Engineer: The target is a bacterial antitoxin, and one of its loops presents an arginine that both chains of our antibody Fv reach.

The target sequence is MNERITIDANICHGKPVIKGTRVLVANILSALGSGDSIEEILNDYPNITREDIFAAIKFGGQLSRFEELPYEEKVL

The starting design is VH: QVQLVQSGAEVKKPGASVKVSCKASGYTFTDYYINWVRQAPGQGLEWMGDIDPEDGDTQYDKKFQGRVTMTRDTSISTAYMELSRLRSDDTAVYYCARDSAGGPIEFGMDVWGQGTTVTVSS VL: DIQMTQSPSFLSASVGDRVTITCRASQGVYNNLAWYQQKPEKAPKRLIYAANRLDSGVPSRFSGSGSGTEFTLTISSLQPEDFATYYCQQEYTDPYTFGQGTKLEIK

In silico complex, binder last:
């Protein structure tokens, strides 16, 4: 699990955020996907760090693996 | 140019419902949460709940759970707050405020509507 | 729920004075703290967000500090137009609770 990311029902409706903030992991990933540089993101989100951005990317990668696994275990 | 414009004042009897509208302009409506905050006469600010306009997901303060419903219509960039089974102590000014949480730069309630006075009296 | 307690509830000060209002959270909220000014019959106006960041168009005599559970709003040289009620709000976990307010009168 990623120690820089929080999932809490009482924080941003339970969406993944950078720990200690309300910065959505999804918004970081969307900005990267739109072609924003890491430096542009740090400038836009002054309350997060470069390491937080890398944690968001790692979290996204981990999620894509989880989507491939759970359906096989729940078949019956 | 970012603006939230609320519906006009309402006078209601106990037991009725009120629905306040909050029309957004000057920004992409679905990118910001909409919060509802009320203030009884001579009292402080009280957070009621919020809505994510993207998917309609809501969170309510426990005090209002079961009596409040927050909705939106993305086609007209408008959020709504409905409070049912009104009592006299629901007399307050009701504000909408956009919340930049999840936005690229700022977070918190940066833009507020002008307020809607709801008076509940018999 | 995170309770927010402001101190003092009422403050009277002279033009030119340095004024400090404190806000205490019952649980840590990191820097997710905002300050609002509200004048009679008006919507609140945000002054400070993220504990110490000045909102656009807010005079530089306003400043915020603190993190975790203890926060301050400072007005370095009080002006007549600063007569208002001031609220802190934690913006970390819902419900996003407000302090009870500090009414500032200029004397």

What surrounds that arginine?

Analyst: Numbering sequentially along each chain, it is target R22. It forms a salt bridge with heavy-chain D99 and hydrogen bonds with light-chain Y96 and the backbone of light-chain E91. Elsewhere, CDR-H2 meets target H13 and K15, CDR-H3 reaches target D44 through N47, and the light chain covers target N10, I11 and G20. Every structure and binding outcome here is computed rather than measured.

Engineer: What does T to Y at light-chain position 93 do?

Analyst: Computed binding goes up, making this the best design so far. Both side chains rest against target I11 from CDR-L3, and the ring plausibly covers it better. Nearby, light-chain D94 gains a salt bridge to target R22 and a hydrogen bond to the target C12 backbone. Heavy-chain D99 loses its bridge, and the backbone bond to R22 passes from light-chain E91 to Y92.

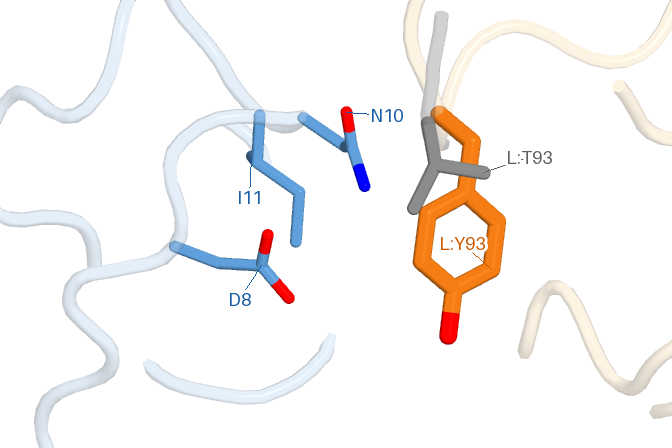
T to Y at light-chain position 93, with the old side chain gray, the new one orange, and target D8, N10 and I11 blue. Only one of the repeated predictions is pictured each time, with dashes for its possible hydrogen bonds; the discussion ignores those that don't recur across predictions.

Engineer: With that tyrosine kept, how about F to H at heavy-chain position 107?

Analyst: The variant scores about the same and is set aside. In CDR-H3, phenylalanine lies against target N47, whereas histidine only grazes target R22. At target H13, heavy-chain Q59 gains a hydrogen bond while heavy-chain Y33 loses its packing, so the changes may cancel.

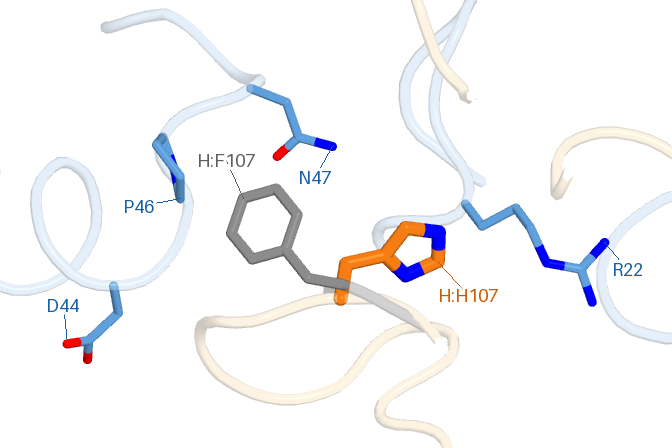
F to H at heavy-chain position 107, with target R22, D44, P46 and N47.

Engineer: And E to I at heavy-chain position 106?

Analyst: Computed binding holds level, so glutamate stays. Neither residue keeps a lasting contact with the target, which probably explains why this CDR-H3 position can trade a charge for a hydrophobic group.

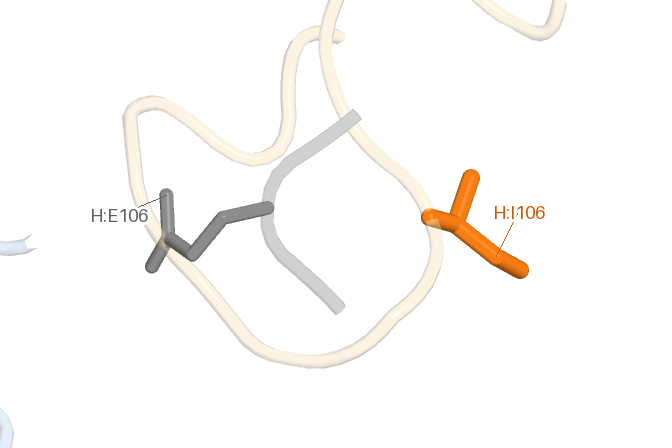
E to I at heavy-chain position 106, with the old binder laid onto the new pose and no target residue near enough to draw.

Engineer: Suppose we combine E to R at heavy-chain position 106 with N to F at light-chain position 32.

Analyst: That variant underperforms badly in silico and is dropped. Light-chain N32, in CDR-L1, hydrogen bonds to the backbone of target G20, which a phenyl ring cannot do. That makes it a reasonable suspect, but the variant has no reliable pose to inspect, and the charge reversal could also contribute.

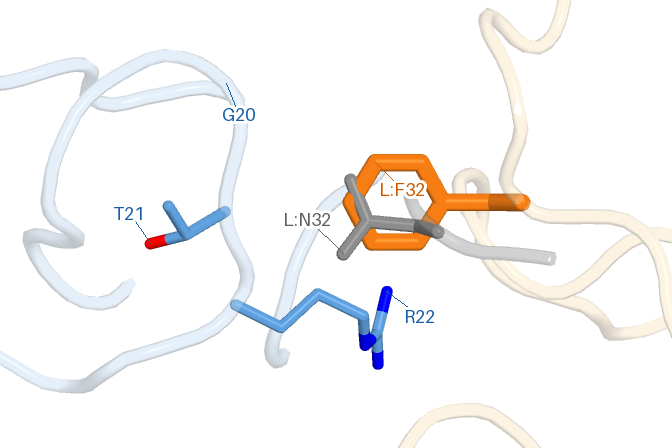
N to F at light-chain position 32, with target G20, T21 and R22.

Engineer: What about D to W at heavy-chain position 52, together with Y to R at light-chain position 96?

Analyst: There is little change in computed binding, and neither swap is kept. Tryptophan gives up a salt bridge to target K15 and merely brushes K15 and H13. The new arginine still lies against target R22, but replaces a hydrogen bond with a close like charge. Light-chain D94 also loses its bond to target C12. All of this looks costly, so the contacts don't explain the tie.

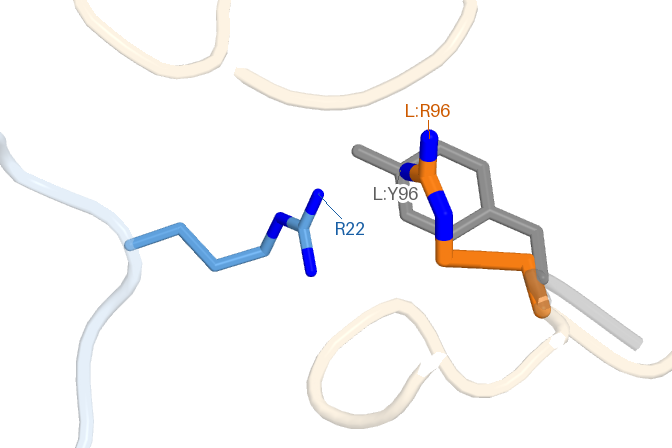
Y to R at light-chain position 96, with target R22.

Engineer: How do Y to A at light-chain position 30 and Y to V at light-chain position 92 fare together?

Analyst: Computed binding goes down sharply, so both tyrosines stay. Light-chain Y30 covers target G20, while light-chain Y92 spreads over target I11, G20 and T21 and hydrogen bonds to the G20 backbone. Glycine leaves its backbone exposed to flat rings, and smaller side chains probably leave that surface uncovered. No trustworthy pose emerges, though, and the loss can't be assigned to either swap alone.

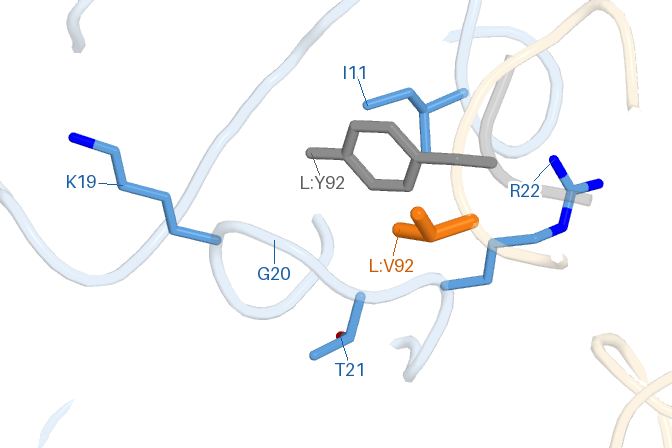
Y to V at light-chain position 92, with target I11, K19, G20, T21 and R22.

Engineer: What happens with I to Y at heavy-chain position 105?

Analyst: It ties in silico, and isoleucine remains. In the best design so far, this CDR-H3 residue only skims target D44 and Y45. Tyrosine skims just D44, so its extra size apparently finds little to hold.

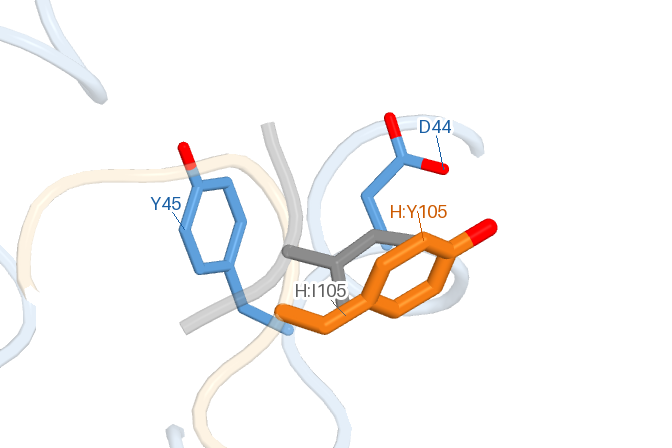
I to Y at heavy-chain position 105, with target D44 and Y45.

Engineer: Take G to M at heavy-chain position 103 with D to S at light-chain position 94.

Analyst: Computed binding is essentially unchanged, and the pair is left out. The glycine's backbone bond to target Y45 gives way to a faint methionine contact with target N27. Serine keeps the backbone pairing with target N10 but loses aspartate's bonds to target C12 and R22. That arginine regains heavy-chain D99 and light-chain E91 while losing bonds to light-chain Y92 and Y96, which looks like an even exchange.

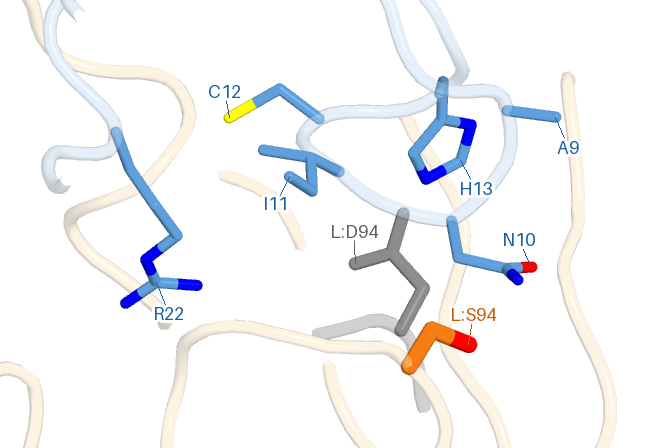
D to S at light-chain position 94, with target A9 through H13 and R22.

Engineer: And G to Q at heavy-chain position 103 with D to N at light-chain position 94?

Analyst: This variant also comes out level and isn't adopted. Glutamine has only a glancing contact with target Y45, without the backbone bond. Asparagine preserves the contacts with target N10 but not those with C12 and R22, and heavy-chain D99 again picks up the salt bridge. Target R22 seems able to use either aspartate.

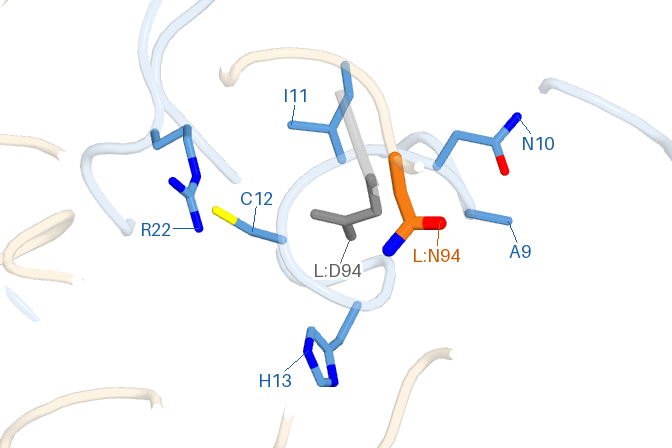
D to N at light-chain position 94, with target A9 through H13 and R22.

Engineer: What comes of S to R at heavy-chain position 100 plus F to H at heavy-chain position 107?

Analyst: The pair outperforms the best design so far in silico, and both swaps carry forward. Histidine now settles against target R22, heavy-chain I105 takes over the contact with target N47, and heavy-chain P104 meets target Y45. Some contacts with target H13, N27 and P46 are lost. Since the histidine alone is neutral, the arginine appears to matter, by itself or in combination. Like the serine before it, it makes no stable target contact, so it may act by reshaping CDR-H3.

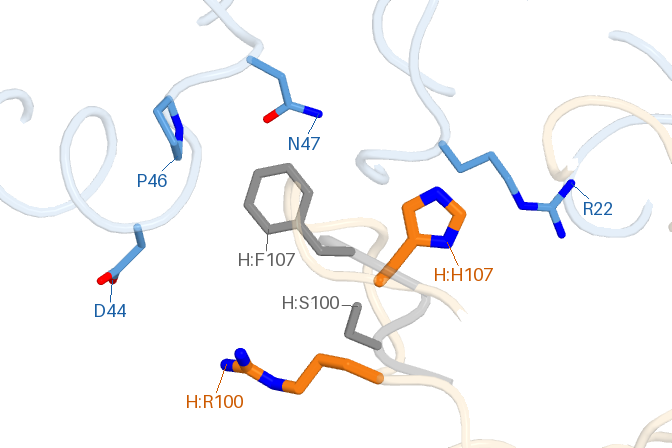
S to R at heavy-chain position 100 and F to H at heavy-chain position 107, with target R22, D44, P46 and N47.

Engineer: From there, what about E to D at light-chain position 91 and D to S at light-chain position 94?

Analyst: Computed binding goes up, and this becomes the best design so far. Where glutamate hardly reaches target R22, light-chain D91 bonds to it through its backbone. Serine holds on to target N10, and the R22 salt bridge returns to heavy-chain D99, although light-chain Y92 and Y96 lose their bonds to R22. Heavy-chain Y33 and G102 recover contacts with target H13 and N27, respectively. Shorter side chains may seat the arginine better, but neither swap is isolated, and the serine's earlier pairing is neutral.

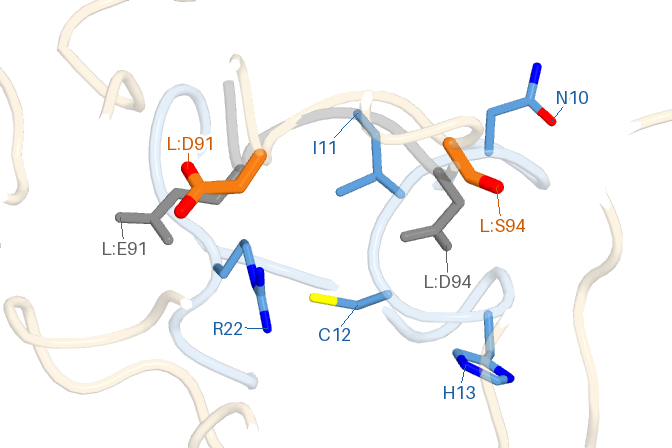
E to D at light-chain position 91 and D to S at light-chain position 94, with target N10 through H13 and R22.

Engineer: Does D to N at light-chain position 91 change anything?

Analyst: Computed binding stays about where it is, so aspartate is retained. Asparagine makes the same backbone bond to target R22, suggesting that the charge here is dispensable. Light-chain Y93 gains contacts with target D8 and N10, and the heavy-chain R100 backbone bonds to R22, while light-chain Y92 and S94 each lose some packing.

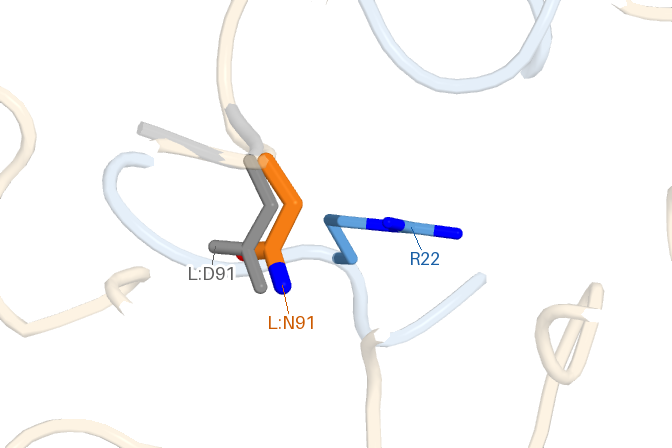
D to N at light-chain position 91, with target R22.

Engineer: How does G to Y at heavy-chain position 102 do?

Analyst: It matches the best design so far in silico, and glycine stays. Tyrosine hydrogen bonds to target K15 and leans on target L24, but the backbone bond to target N27 goes. Further along CDR-H3, new contacts with target D44 and Y45 replace those of heavy-chain I105 with target P46 and N47. The loop seems to exchange one grip for a comparable one.

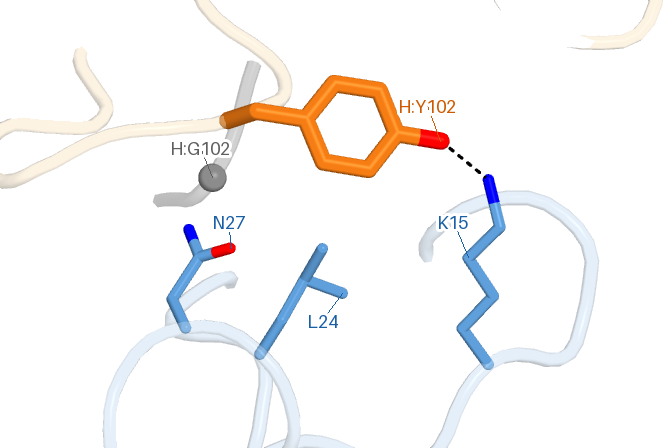
G to Y at heavy-chain position 102, with target K15, L24 and N27.

Engineer: Consider D to G at heavy-chain position 50 with T to N at heavy-chain position 58.

Analyst: Computed binding goes down, and both CDR-H2 swaps are discarded. Glycine cannot replace the aspartate's hydrogen bond to target H13, and heavy-chain Q59 loses its bond there too, though heavy-chain D57 adds packing. Position 58 is only marginally in contact with H13 either way. Thinning the polar network around the histidine is the likely cause, but the swaps aren't separated.

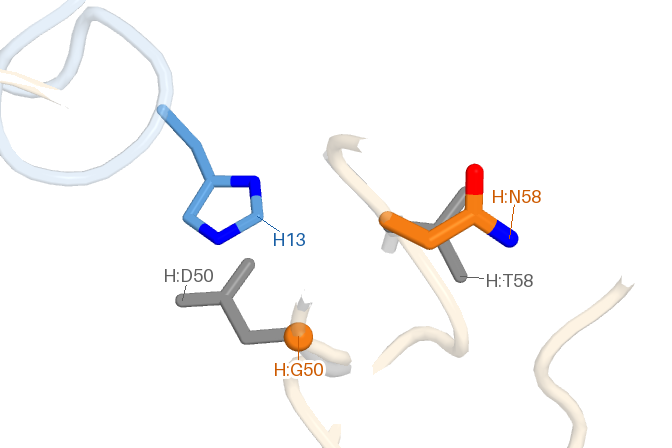
D to G at heavy-chain position 50 and T to N at heavy-chain position 58, with target H13.

Engineer: What does A to V at heavy-chain position 101 give?

Analyst: This variant outperforms in silico and is the new best design so far. Alanine has no persistent target contact at this stage, while valine lightly touches target L24 and N27. Next door, heavy-chain G102 gains a backbone-to-backbone hydrogen bond with L24. The branched side chain may favor a CDR-H3 shape that lines up the two backbones.

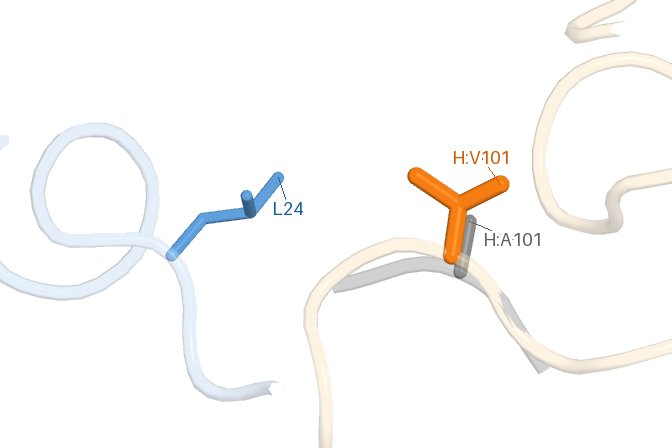
A to V at heavy-chain position 101, with target L24.

Engineer: And Y to R at heavy-chain position 33?

Analyst: It underperforms in silico, so CDR-H1 keeps its tyrosine. Both residues lie against target H13, and arginine even adds a hydrogen bond, while light-chain S94 loses its packing against target N10. Those contacts don't clearly account for the drop. A positive charge may be unwelcome on a face bearing target K15 and R22, or a ring may suit the histidine better.

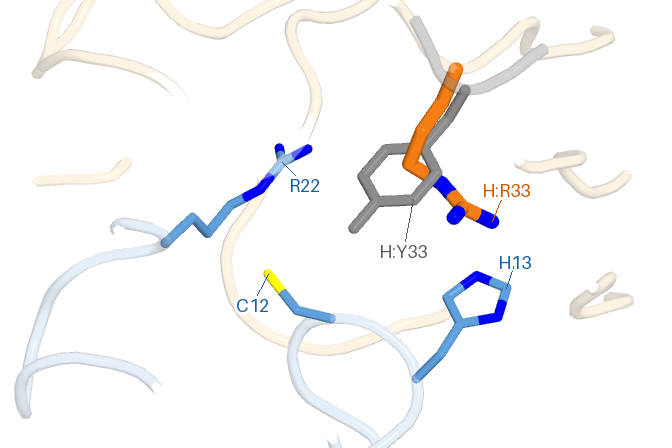
Y to R at heavy-chain position 33, with target C12, H13 and R22.

Engineer: Which design is best overall?

Analyst: The one carrying heavy-chain R100, V101 and H107 with light-chain D91, Y93 and S94. It far outperforms the start in silico, and its interface is predicted with confidence.

Its sequence is VH: QVQLVQSGAEVKKPGASVKVSCKASGYTFTDYYINWVRQAPGQGLEWMGDIDPEDGDTQYDKKFQGRVTMTRDTSISTAYMELSRLRSDDTAVYYCARDRVGGPIEHGMDVWGQGTTVTVSS VL: DIQMTQSPSFLSASVGDRVTITCRASQGVYNNLAWYQQKPEKAPKRLIYAANRLDSGVPSRFSGSGSGTEFTLTISSLQPEDFATYYCQQDYYSPYTFGQGTKLEIK

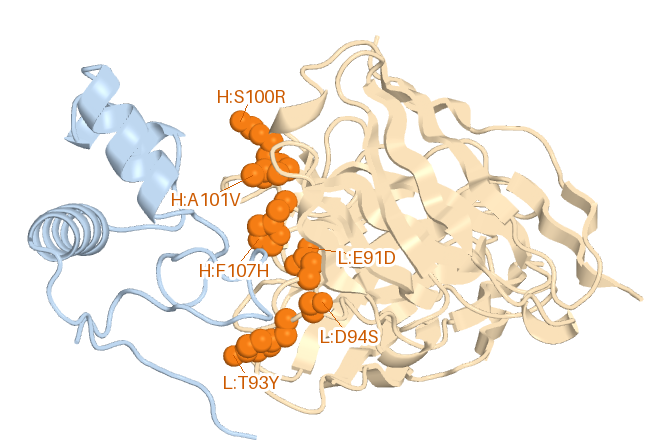
The whole final complex, with the target pale blue, the binder pale orange, and side chains that differ from the start as orange spheres.

Engineer: So what does this target want from a binder?

Analyst: The predictions favor enclosing target R22 with both chains: an acid at heavy-chain 99, rings at heavy-chain 107 and light-chain 92, and a backbone hydrogen bond from light-chain 91, where aspartate or asparagine serves. Over target I11 and G20, they favor tyrosines at light-chain 30, 92 and 93, with asparagine at light-chain 32 bonding to the target backbone. A small serine suffices at light-chain 94, which pairs with target N10 through its backbone.

Target H13 is best matched by tyrosine at heavy-chain 33 and polar partners at heavy-chain 50, 57 and 59. Aspartates at heavy-chain 52 and 55 meet target K15, though the first appears replaceable. In CDR-H3, arginine at 100 alongside histidine at 107, and valine at 101, seem to help indirectly, in a loop whose backbone bonds to target R22, L24 and N27. Extra bulk at heavy-chain 102, 103 or 105 brings no predicted gain.

The predictions argue against arginine at heavy-chain 33. From paired swaps only, they also argue against shrinking light-chain 30 and 92, combining phenylalanine at light-chain 32 with arginine at heavy-chain 106, and stripping the aspartate from heavy-chain 50.